Engineer: A tryptophan sits beside a phenylalanine in a loop of our target, a DUF2789 domain-containing protein from Pseudomonadaceae. The binder is an antibody Fv.

The target sequence: MEMPIHKLSTLFDQLGLKSDPASIDAFIGSHMLPDGIKVSEAPFWSPSQAALLKEELLDDADWAPIVDELNERLHPRH

The starting design: VH: EVQLQQSGPELVRPGASMKISCKASGYTFTDYLMNWVKQSHGKNLEWIGLINPSNGLTSYNQKFKGKATLTVDKSSSTAYMELLSLTSEDSAVYYCARVDNRLPQEMRIDYWGQGTTLTVSS VL: QAVVTQESALTTSPGETVTLTCRSSTGAITAANVVNWVQEKPDHLFTGLIGGTSDRLPGVPARFSGSLIGDKAALTITGAQTEDEAIYFCALLINIQWVFGGGTKLTVL

This is the structural model for those sequences.
Amino acid sequence: MEMPIHKLSTLFDQLGLKSDPASIDAFIGSHMLPDGIKVSEAPFWSPSQAALLKEELLDDADWAPIVDELNERLHPRH
Amino acid sequence: EVQLQQSGPELVRPGASMKISCKASGYTFTDYLMNWVKQSHGKNLEWIGLINPSNGLTSYNQKFKGKATLTVDKSSSTAYMELLSLTSEDSAVYYCARVDNRLPQEMRIDYWGQGTTLTVSS
Amino acid sequence: QAVVTQESALTTSPGETVTLTCRSSTGAITAANVVNWVQEKPDHLFTGLIGGTSDRLPGVPARFSGSLIGDKAALTITGAQTEDEAIYFCALLINIQWVFGGGTKLTVL
Repeated sequence: MEMPIHKLSTLFDQLGLKSDPASIDAFIGSHMLPDGIKVSEAPFWSPSQAALLKEELLDDADWAPIVDELNERLHPRH
Repeated sequence: EVQLQQSGPELVRPGASMKISCKASGYTFTDYLMNWVKQSHGKNLEWIGLINPSNGLTSYNQKFKGKATLTVDKSSSTAYMELLSLTSEDSAVYYCARVDNRLPQEMRIDYWGQGTTLTVSS
Repeated sequence: QAVVTQESALTTSPGETVTLTCRSSTGAITAANVVNWVQEKPDHLFTGLIGGTSDRLPGVPARFSGSLIGDKAALTITGAQTEDEAIYFCALLINIQWVFGGGTKLTVL
């Protein structure tokens, strides 16, 4: 029996996005967010994607860490 | 048919503010983003910012923070841009332009308003 | 500060194939970039032509095609027509900011 997998690629699948590693890296490189804008509050989501992030995934203990990972990757580091 | 109808040309004095409207029709207003673009000298395009009408979230070009404010009225399917503290440098043609963001990885600027000419006279 | 560079002007003739290019100061433009092409005809008539690097938008004639050539995005007009005389802008999405190129004025003689 296989357990559900919660990771960045499966988060992209949930959002209806291309989820191969190269596409994920490309999305992150083009969609870096300014400090103070959380990924769930980014302006580029469709209404259904924004609702999924805010109302479903962030309230889910298994998905919230993955959304937080995407948020961390979308912000400048170093 | 998708149409973006902007408010008409404006002649304003330095120091004034003004608001440009962009009325959308032919599609579901809240399903698409709206860009605002400045065209100076009849050629150069500068992106001012965008707004997501579904939730009012915005992103601005840093150059235009404090100059431009983007809002929407969902009930009238109208986007607005207010320009503050006008100077002659703000004289330009301003456009709204729809962005198809259903796939953020493949965002598309598809339909444009007819433009609003702003002249700031001294 | 990202700068997007295009040829300032190109001249072609009816029936000829012409290619306009778009380069980014941030590095090579690849399939991972969000690239758009927009046409401006006289009297401020703007029309989206290409999105997603190569996807023609609805109603855009088949003679317009988008591609990547080397480190650049390219717009090719195969069999240029006199009505294609216009200014062509590329636009890139960089850090959720749209950056427009300076525009290429295409003359069709």

Analyst: All structures and binding effects here are computed, and none has been tested experimentally. Binder residues carry HC or LC for heavy or light chain, numbered sequentially along each; unprefixed residues are the target's. That pair, Phe44 and Trp45, faces HC CDR2 and CDR3, while LC CDR3 lies along Ser30 to Leu33.

Engineer: Say we put methionine in place of HC Leu103 and aspartate in place of HC Pro104. Gain, loss, or no real change in binding?

Analyst: A predicted loss. HC Leu103 only grazes Gly16, but HC Pro104 nestles among Leu17, Phe44, Trp45 and Gln49, its backbone hydrogen-bonding to His31. The mutant has no reliable placement. A charge probably suits that largely nonpolar patch poorly, though the two mutations can't be separated.

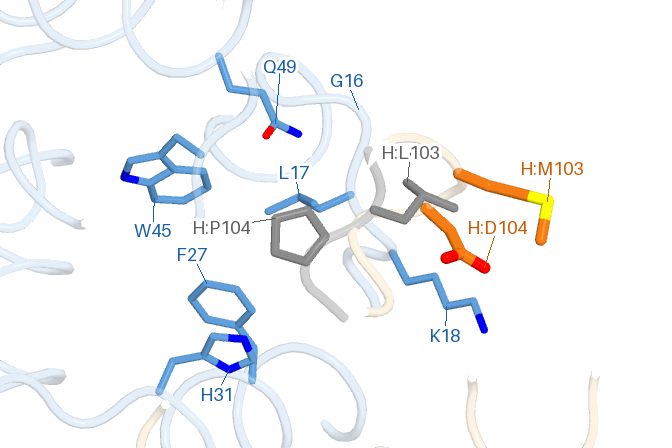
Methionine at HC 103 and aspartate at HC 104, overlaid on the earlier pose near Leu17 and Trp45, with old side chains gray, new ones orange and target residues blue. These views use one predicted model apiece and draw its polar contacts as dashes; only those that persist from model to model count as bonds in the text.

Engineer: Is glycine in place of LC Asn95 harmful or helpful?

Analyst: Harmful in this design, the prediction suggests. The asparagine rests against Met32, and with glycine the complex is too uncertain to read. Glycine removes the side chain and loosens the backbone, but the contacts don't establish a cause.

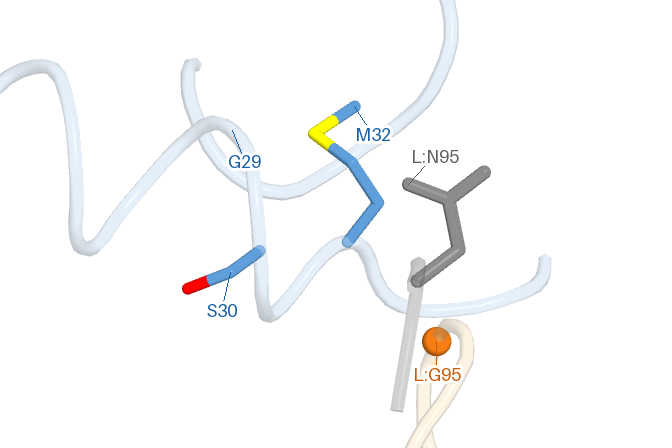
Glycine in place of LC Asn95, with Gly29, Ser30 and Met32.

Engineer: Tell me if aspartate in place of HC Asn101, with lysine in place of HC Gln105, compromises binding.

Analyst: Yes, predicted binding is badly compromised. HC Asn101 hydrogen-bonds to the backbone of Phe44 and Trp45. HC Gln105 bonds to the Lys18 backbone and lies against Leu17, Lys18 and Phe27. No convincing pose emerges. Both neutral amides become charged, and either change could upset those bonds.

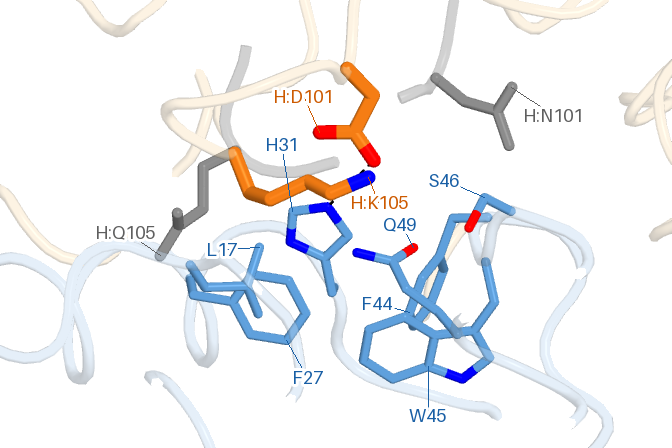
Aspartate at HC 101 and lysine at HC 105, with Leu17, Phe27, Phe44 and Trp45.

Engineer: Are isoleucine in place of HC Leu57 and valine in place of LC Ile96 likely to hurt the interaction?

Analyst: No, the modelled interaction stays about the same, so neither is kept. Isoleucine covers Glu41 and Pro43 as leucine does. Valine retains the backbone bond to Ser30 and contact with His31 and Phe44, but loses target Leu33, while HC Leu103 picks up Leu17. Similar nonpolar side chains seem to do similar work.

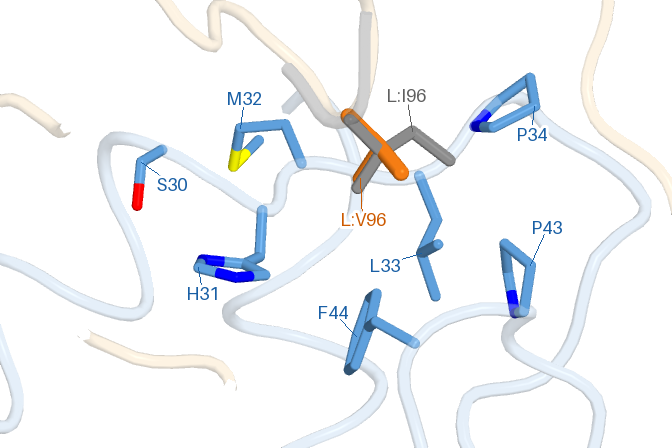
Valine in place of LC Ile96, with target Ser30, His31, Leu33 and Phe44.

Engineer: Does tyrosine in place of HC Leu33 leave binding intact?

Analyst: No, it severely impairs predicted binding. This CDR1 leucine only brushes Pro43 and Phe44, and the mutant can't be placed with confidence. There may be too little room for a rigid ring, though such light contacts explain little.

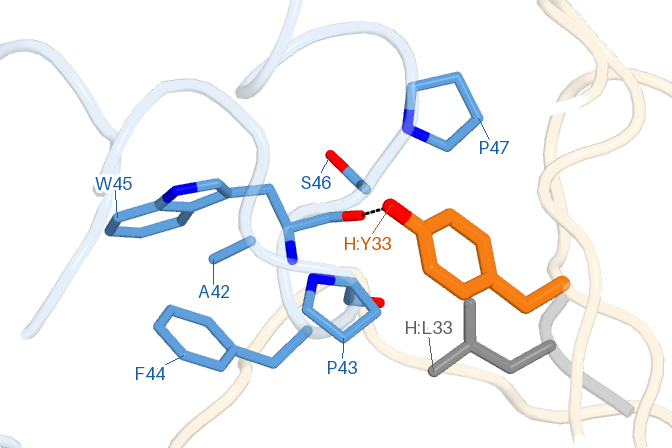
Tyrosine in place of HC Leu33, with Pro43, Phe44 and Trp45.

Engineer: Suppose we put serine in place of HC Leu33 and arginine in place of HC Pro104. Gain, loss, or no real change?

Analyst: A large computed loss, with no trustworthy pose. Serine removes nonpolar bulk beside Pro43 and Phe44, while arginine puts a long, charged chain where proline fits against Leu17 and Trp45. That patch may dislike either charge, but the serine could also be responsible.

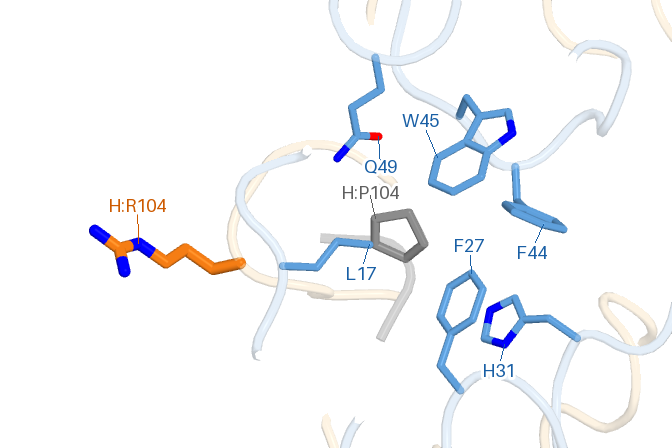
Arginine in place of HC Pro104, overlaid on the earlier pose near Leu17, Phe44 and Trp45.

Engineer: Is tyrosine in place of HC Leu57, with lysine in place of HC Asn101, harmful or helpful?

Analyst: Very harmful, by the prediction. The leucine lies on Glu41 and Pro43, and the asparagine holds the neighbouring backbone; the mutant's contacts are unresolved. Lysine may be too long to reproduce those bonds, and tyrosine's bulk may contribute.

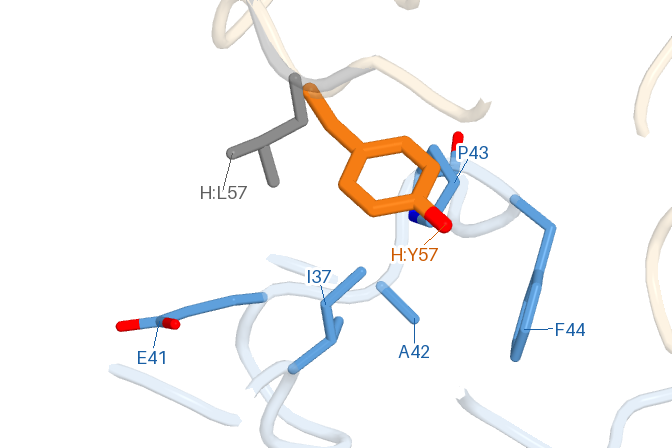
Tyrosine in place of HC Leu57, overlaid on the earlier pose near Glu41 and Pro43.

Engineer: Tell me if proline in place of HC Thr30 and arginine in place of HC Glu106 compromise binding.

Analyst: No, predicted binding is about level, and the working design stays as it is. Proline skims Pro47, as threonine does. Arginine trades a salt bridge with Lys18 for a like charge nearby, and HC Pro104 loses touch with Phe44. The salt bridge seems to be worth little, perhaps because water screens the charges.

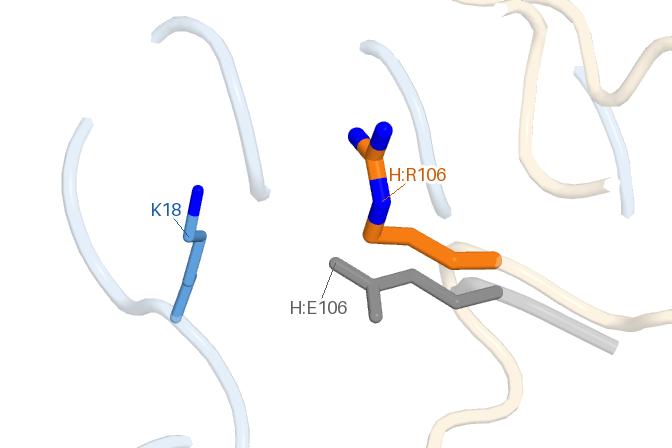
Arginine in place of HC Glu106, with Lys18.

Engineer: Could you let me know whether serine in place of LC Ile94 is likely to hurt the interaction?

Analyst: No, it is expected to stay much the same, and the mutation isn't adopted. Isoleucine hardly reaches Ser30, and serine only skirts Gly29 and Ser30. Elsewhere, HC Met107 gains His31 and LC Leu93 gains Ser30, while HC Leu50 leaves Pro43 and both HC Pro104 and HC Met107 leave Phe44. Those shifts may roughly cancel.

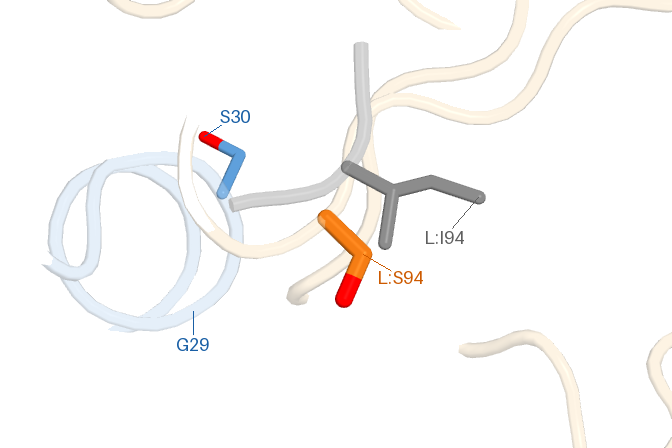
Serine in place of LC Ile94, with Gly29 and Ser30.

Engineer: Does leucine in place of LC Ile96 leave binding intact?

Analyst: Yes, and it improves predicted binding, so it enters the working design. Leucine keeps the Ser30 backbone bond and the packing against His31 and Phe44, but reaches Pro43 instead of target Leu33. LC Leu93 gains Ser30, and HC Ser54 loses Pro47. Leucine branches farther from the backbone than isoleucine or valine, which may fit this surface better.

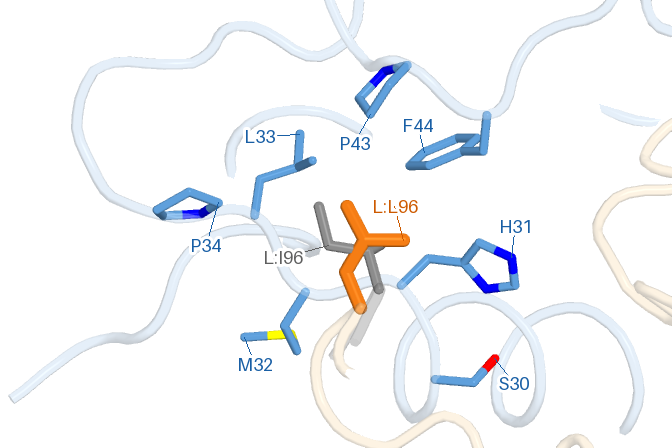
Leucine in place of LC Ile96, with Ser30, His31, Pro43 and Phe44.

Engineer: Say we add phenylalanine in place of HC Leu57 and tyrosine in place of HC Asn101. Gain, loss, or no real change?

Analyst: A large predicted loss. Rings replace both the leucine on Glu41 and Pro43 and the small amide at the Phe44 and Trp45 backbone, and no dependable arrangement results. Crowding against that loop is plausible from either position.

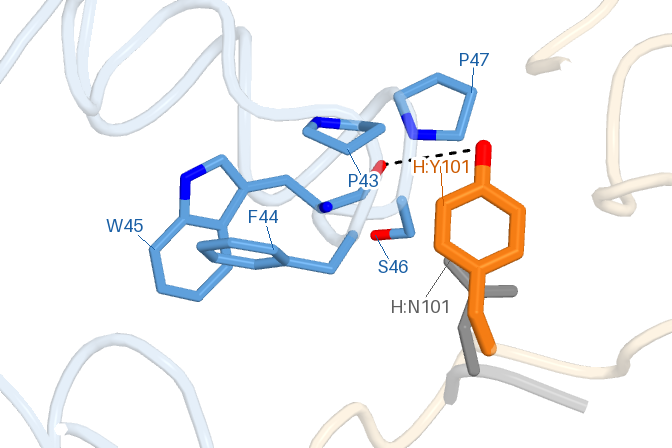
Tyrosine in place of HC Asn101, with Pro43, Phe44 and Trp45.

Engineer: Is valine in place of HC Asn101, with tyrosine in place of HC Arg102, harmful or helpful?

Analyst: Very harmful, apparently, and the modelled pose is uncertain. HC Arg102 has only glancing contact with Gln49. Valine is near asparagine's size, but its side chain cannot hydrogen-bond to the target backbone. Four different replacements of HC Asn101 now accompany steep losses, suggesting the amide matters, although each comes with another mutation.

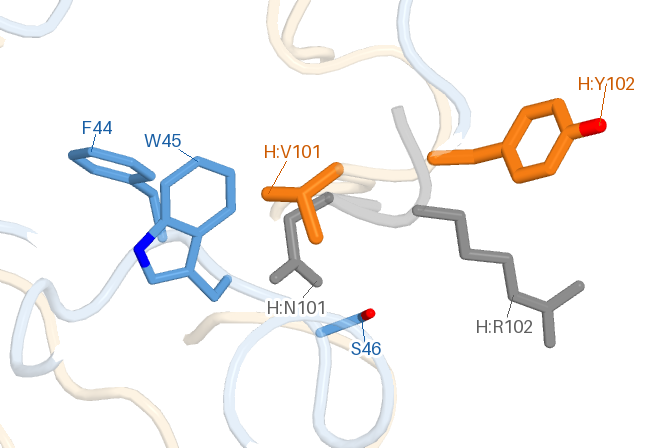
Valine at HC 101 and tyrosine at HC 102, with Phe44, Trp45 and Ser46.

Engineer: Tell me if glutamate in place of HC Met107 compromises binding.

Analyst: It doesn't; it strengthens predicted binding and joins the working design. Methionine leans on Phe44, whereas glutamate hydrogen-bonds to His31. A carboxylate is a good acceptor for a histidine NH, and that directed bond seems to outweigh the lost packing.

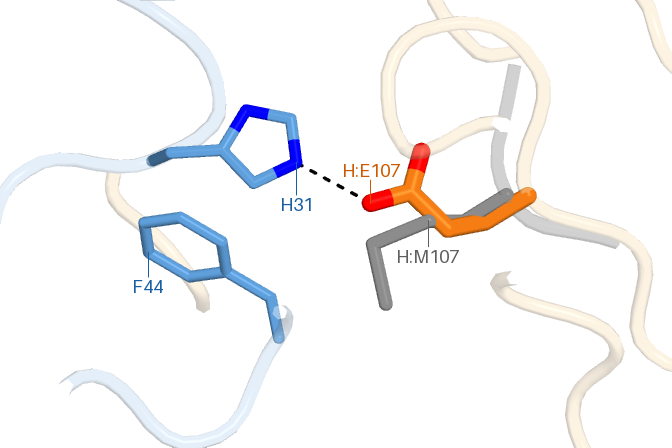
Glutamate in place of HC Met107, with His31 and Phe44.

Engineer: Is arginine in place of HC Gln105 likely to hurt the interaction?

Analyst: Yes, it is predicted to hurt greatly. Glutamine fits against Leu17, Lys18 and Phe27 while bonding to the Lys18 backbone; arginine yields no settled pose. Here the mutation acts alone. Together with the earlier lysine mutant, it suggests that a longer, positive side chain fits poorly beside Lys18.

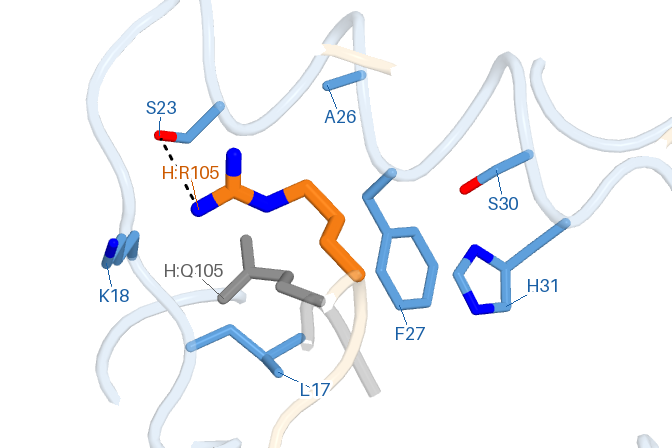
Arginine in place of HC Gln105, with Leu17, Lys18 and Phe27.

Engineer: Do aspartate in place of HC Glu106 and glycine in place of LC Asn95 leave binding intact?

Analyst: Yes, and computed binding improves, so both are kept. Aspartate gives up the Lys18 salt bridge and finds no lasting partner. In the working design LC Asn95 has a backbone bond to Gly29, which glycine preserves while losing Met32. LC Leu96 also loses Pro43. These lost contacts don't explain the gain. Glycine alone is unfavorable in the starting design, so its effect may depend on the aspartate or the intervening mutations.

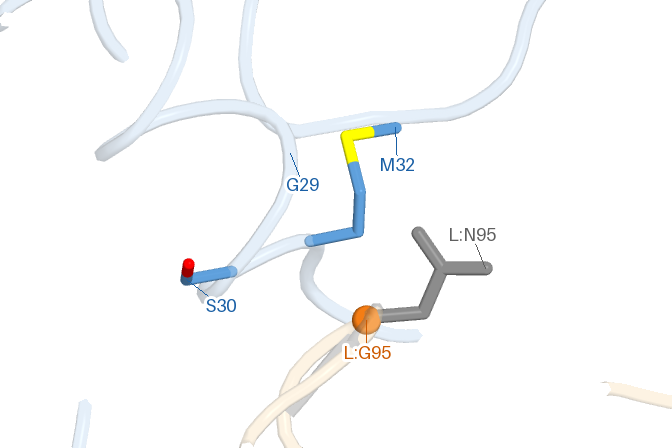
Glycine in place of LC Asn95, with Gly29, Ser30 and Met32.

Engineer: Which design comes out best overall?

Analyst: The one combining HC Asp106, HC Glu107, LC Gly95 and LC Leu96. It is predicted to bind far better than the start, with moderate confidence in the modelled interface.

Its sequence: VH: EVQLQQSGPELVRPGASMKISCKASGYTFTDYLMNWVKQSHGKNLEWIGLINPSNGLTSYNQKFKGKATLTVDKSSSTAYMELLSLTSEDSAVYYCARVDNRLPQDERIDYWGQGTTLTVSS VL: QAVVTQESALTTSPGETVTLTCRSSTGAITAANVVNWVQEKPDHLFTGLIGGTSDRLPGVPARFSGSLIGDKAALTITGAQTEDEAIYFCALLIGLQWVFGGGTKLTVL

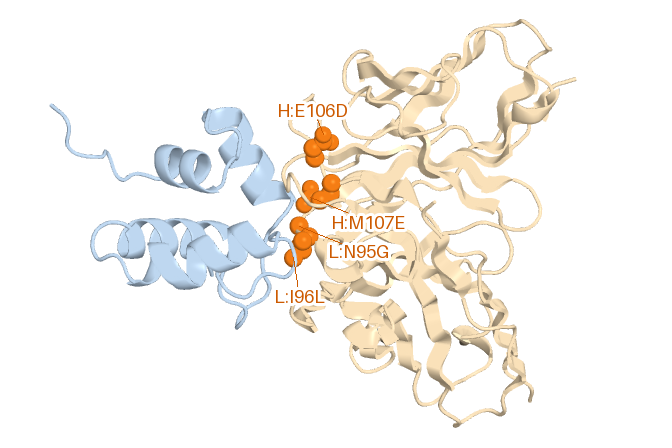
The whole final complex, target pale blue and binder pale orange, with side chains that differ from the start as orange spheres.

Engineer: What does this target want from a binder?

Analyst: The predictions favor neutral amides that bond to its backbone: HC Asn52 at Pro43 and Trp45, HC Asn101 at Phe44, and HC Gln105 at Lys18. Around them sit nonpolar side chains, with HC Pro104 against Leu17, Phe27 and Trp45, and HC Leu50 and HC Leu57 on Pro43. LC CDR3 adds backbone bonds to Gly29 and Ser30. The gains traceable to single mutations both involve residues touching His31: leucine at LC 96, which also meets Phe44, and a hydrogen-bonding glutamate at HC 107.

The predictions disfavor arginine at HC 105 and tyrosine at HC 33. On the weaker evidence of paired mutations, they also argue against replacing HC Asn101 or putting a charge at HC 104. The Lys18 salt bridge appears dispensable, and glycine at LC 95 is supported only alongside the other retained mutations.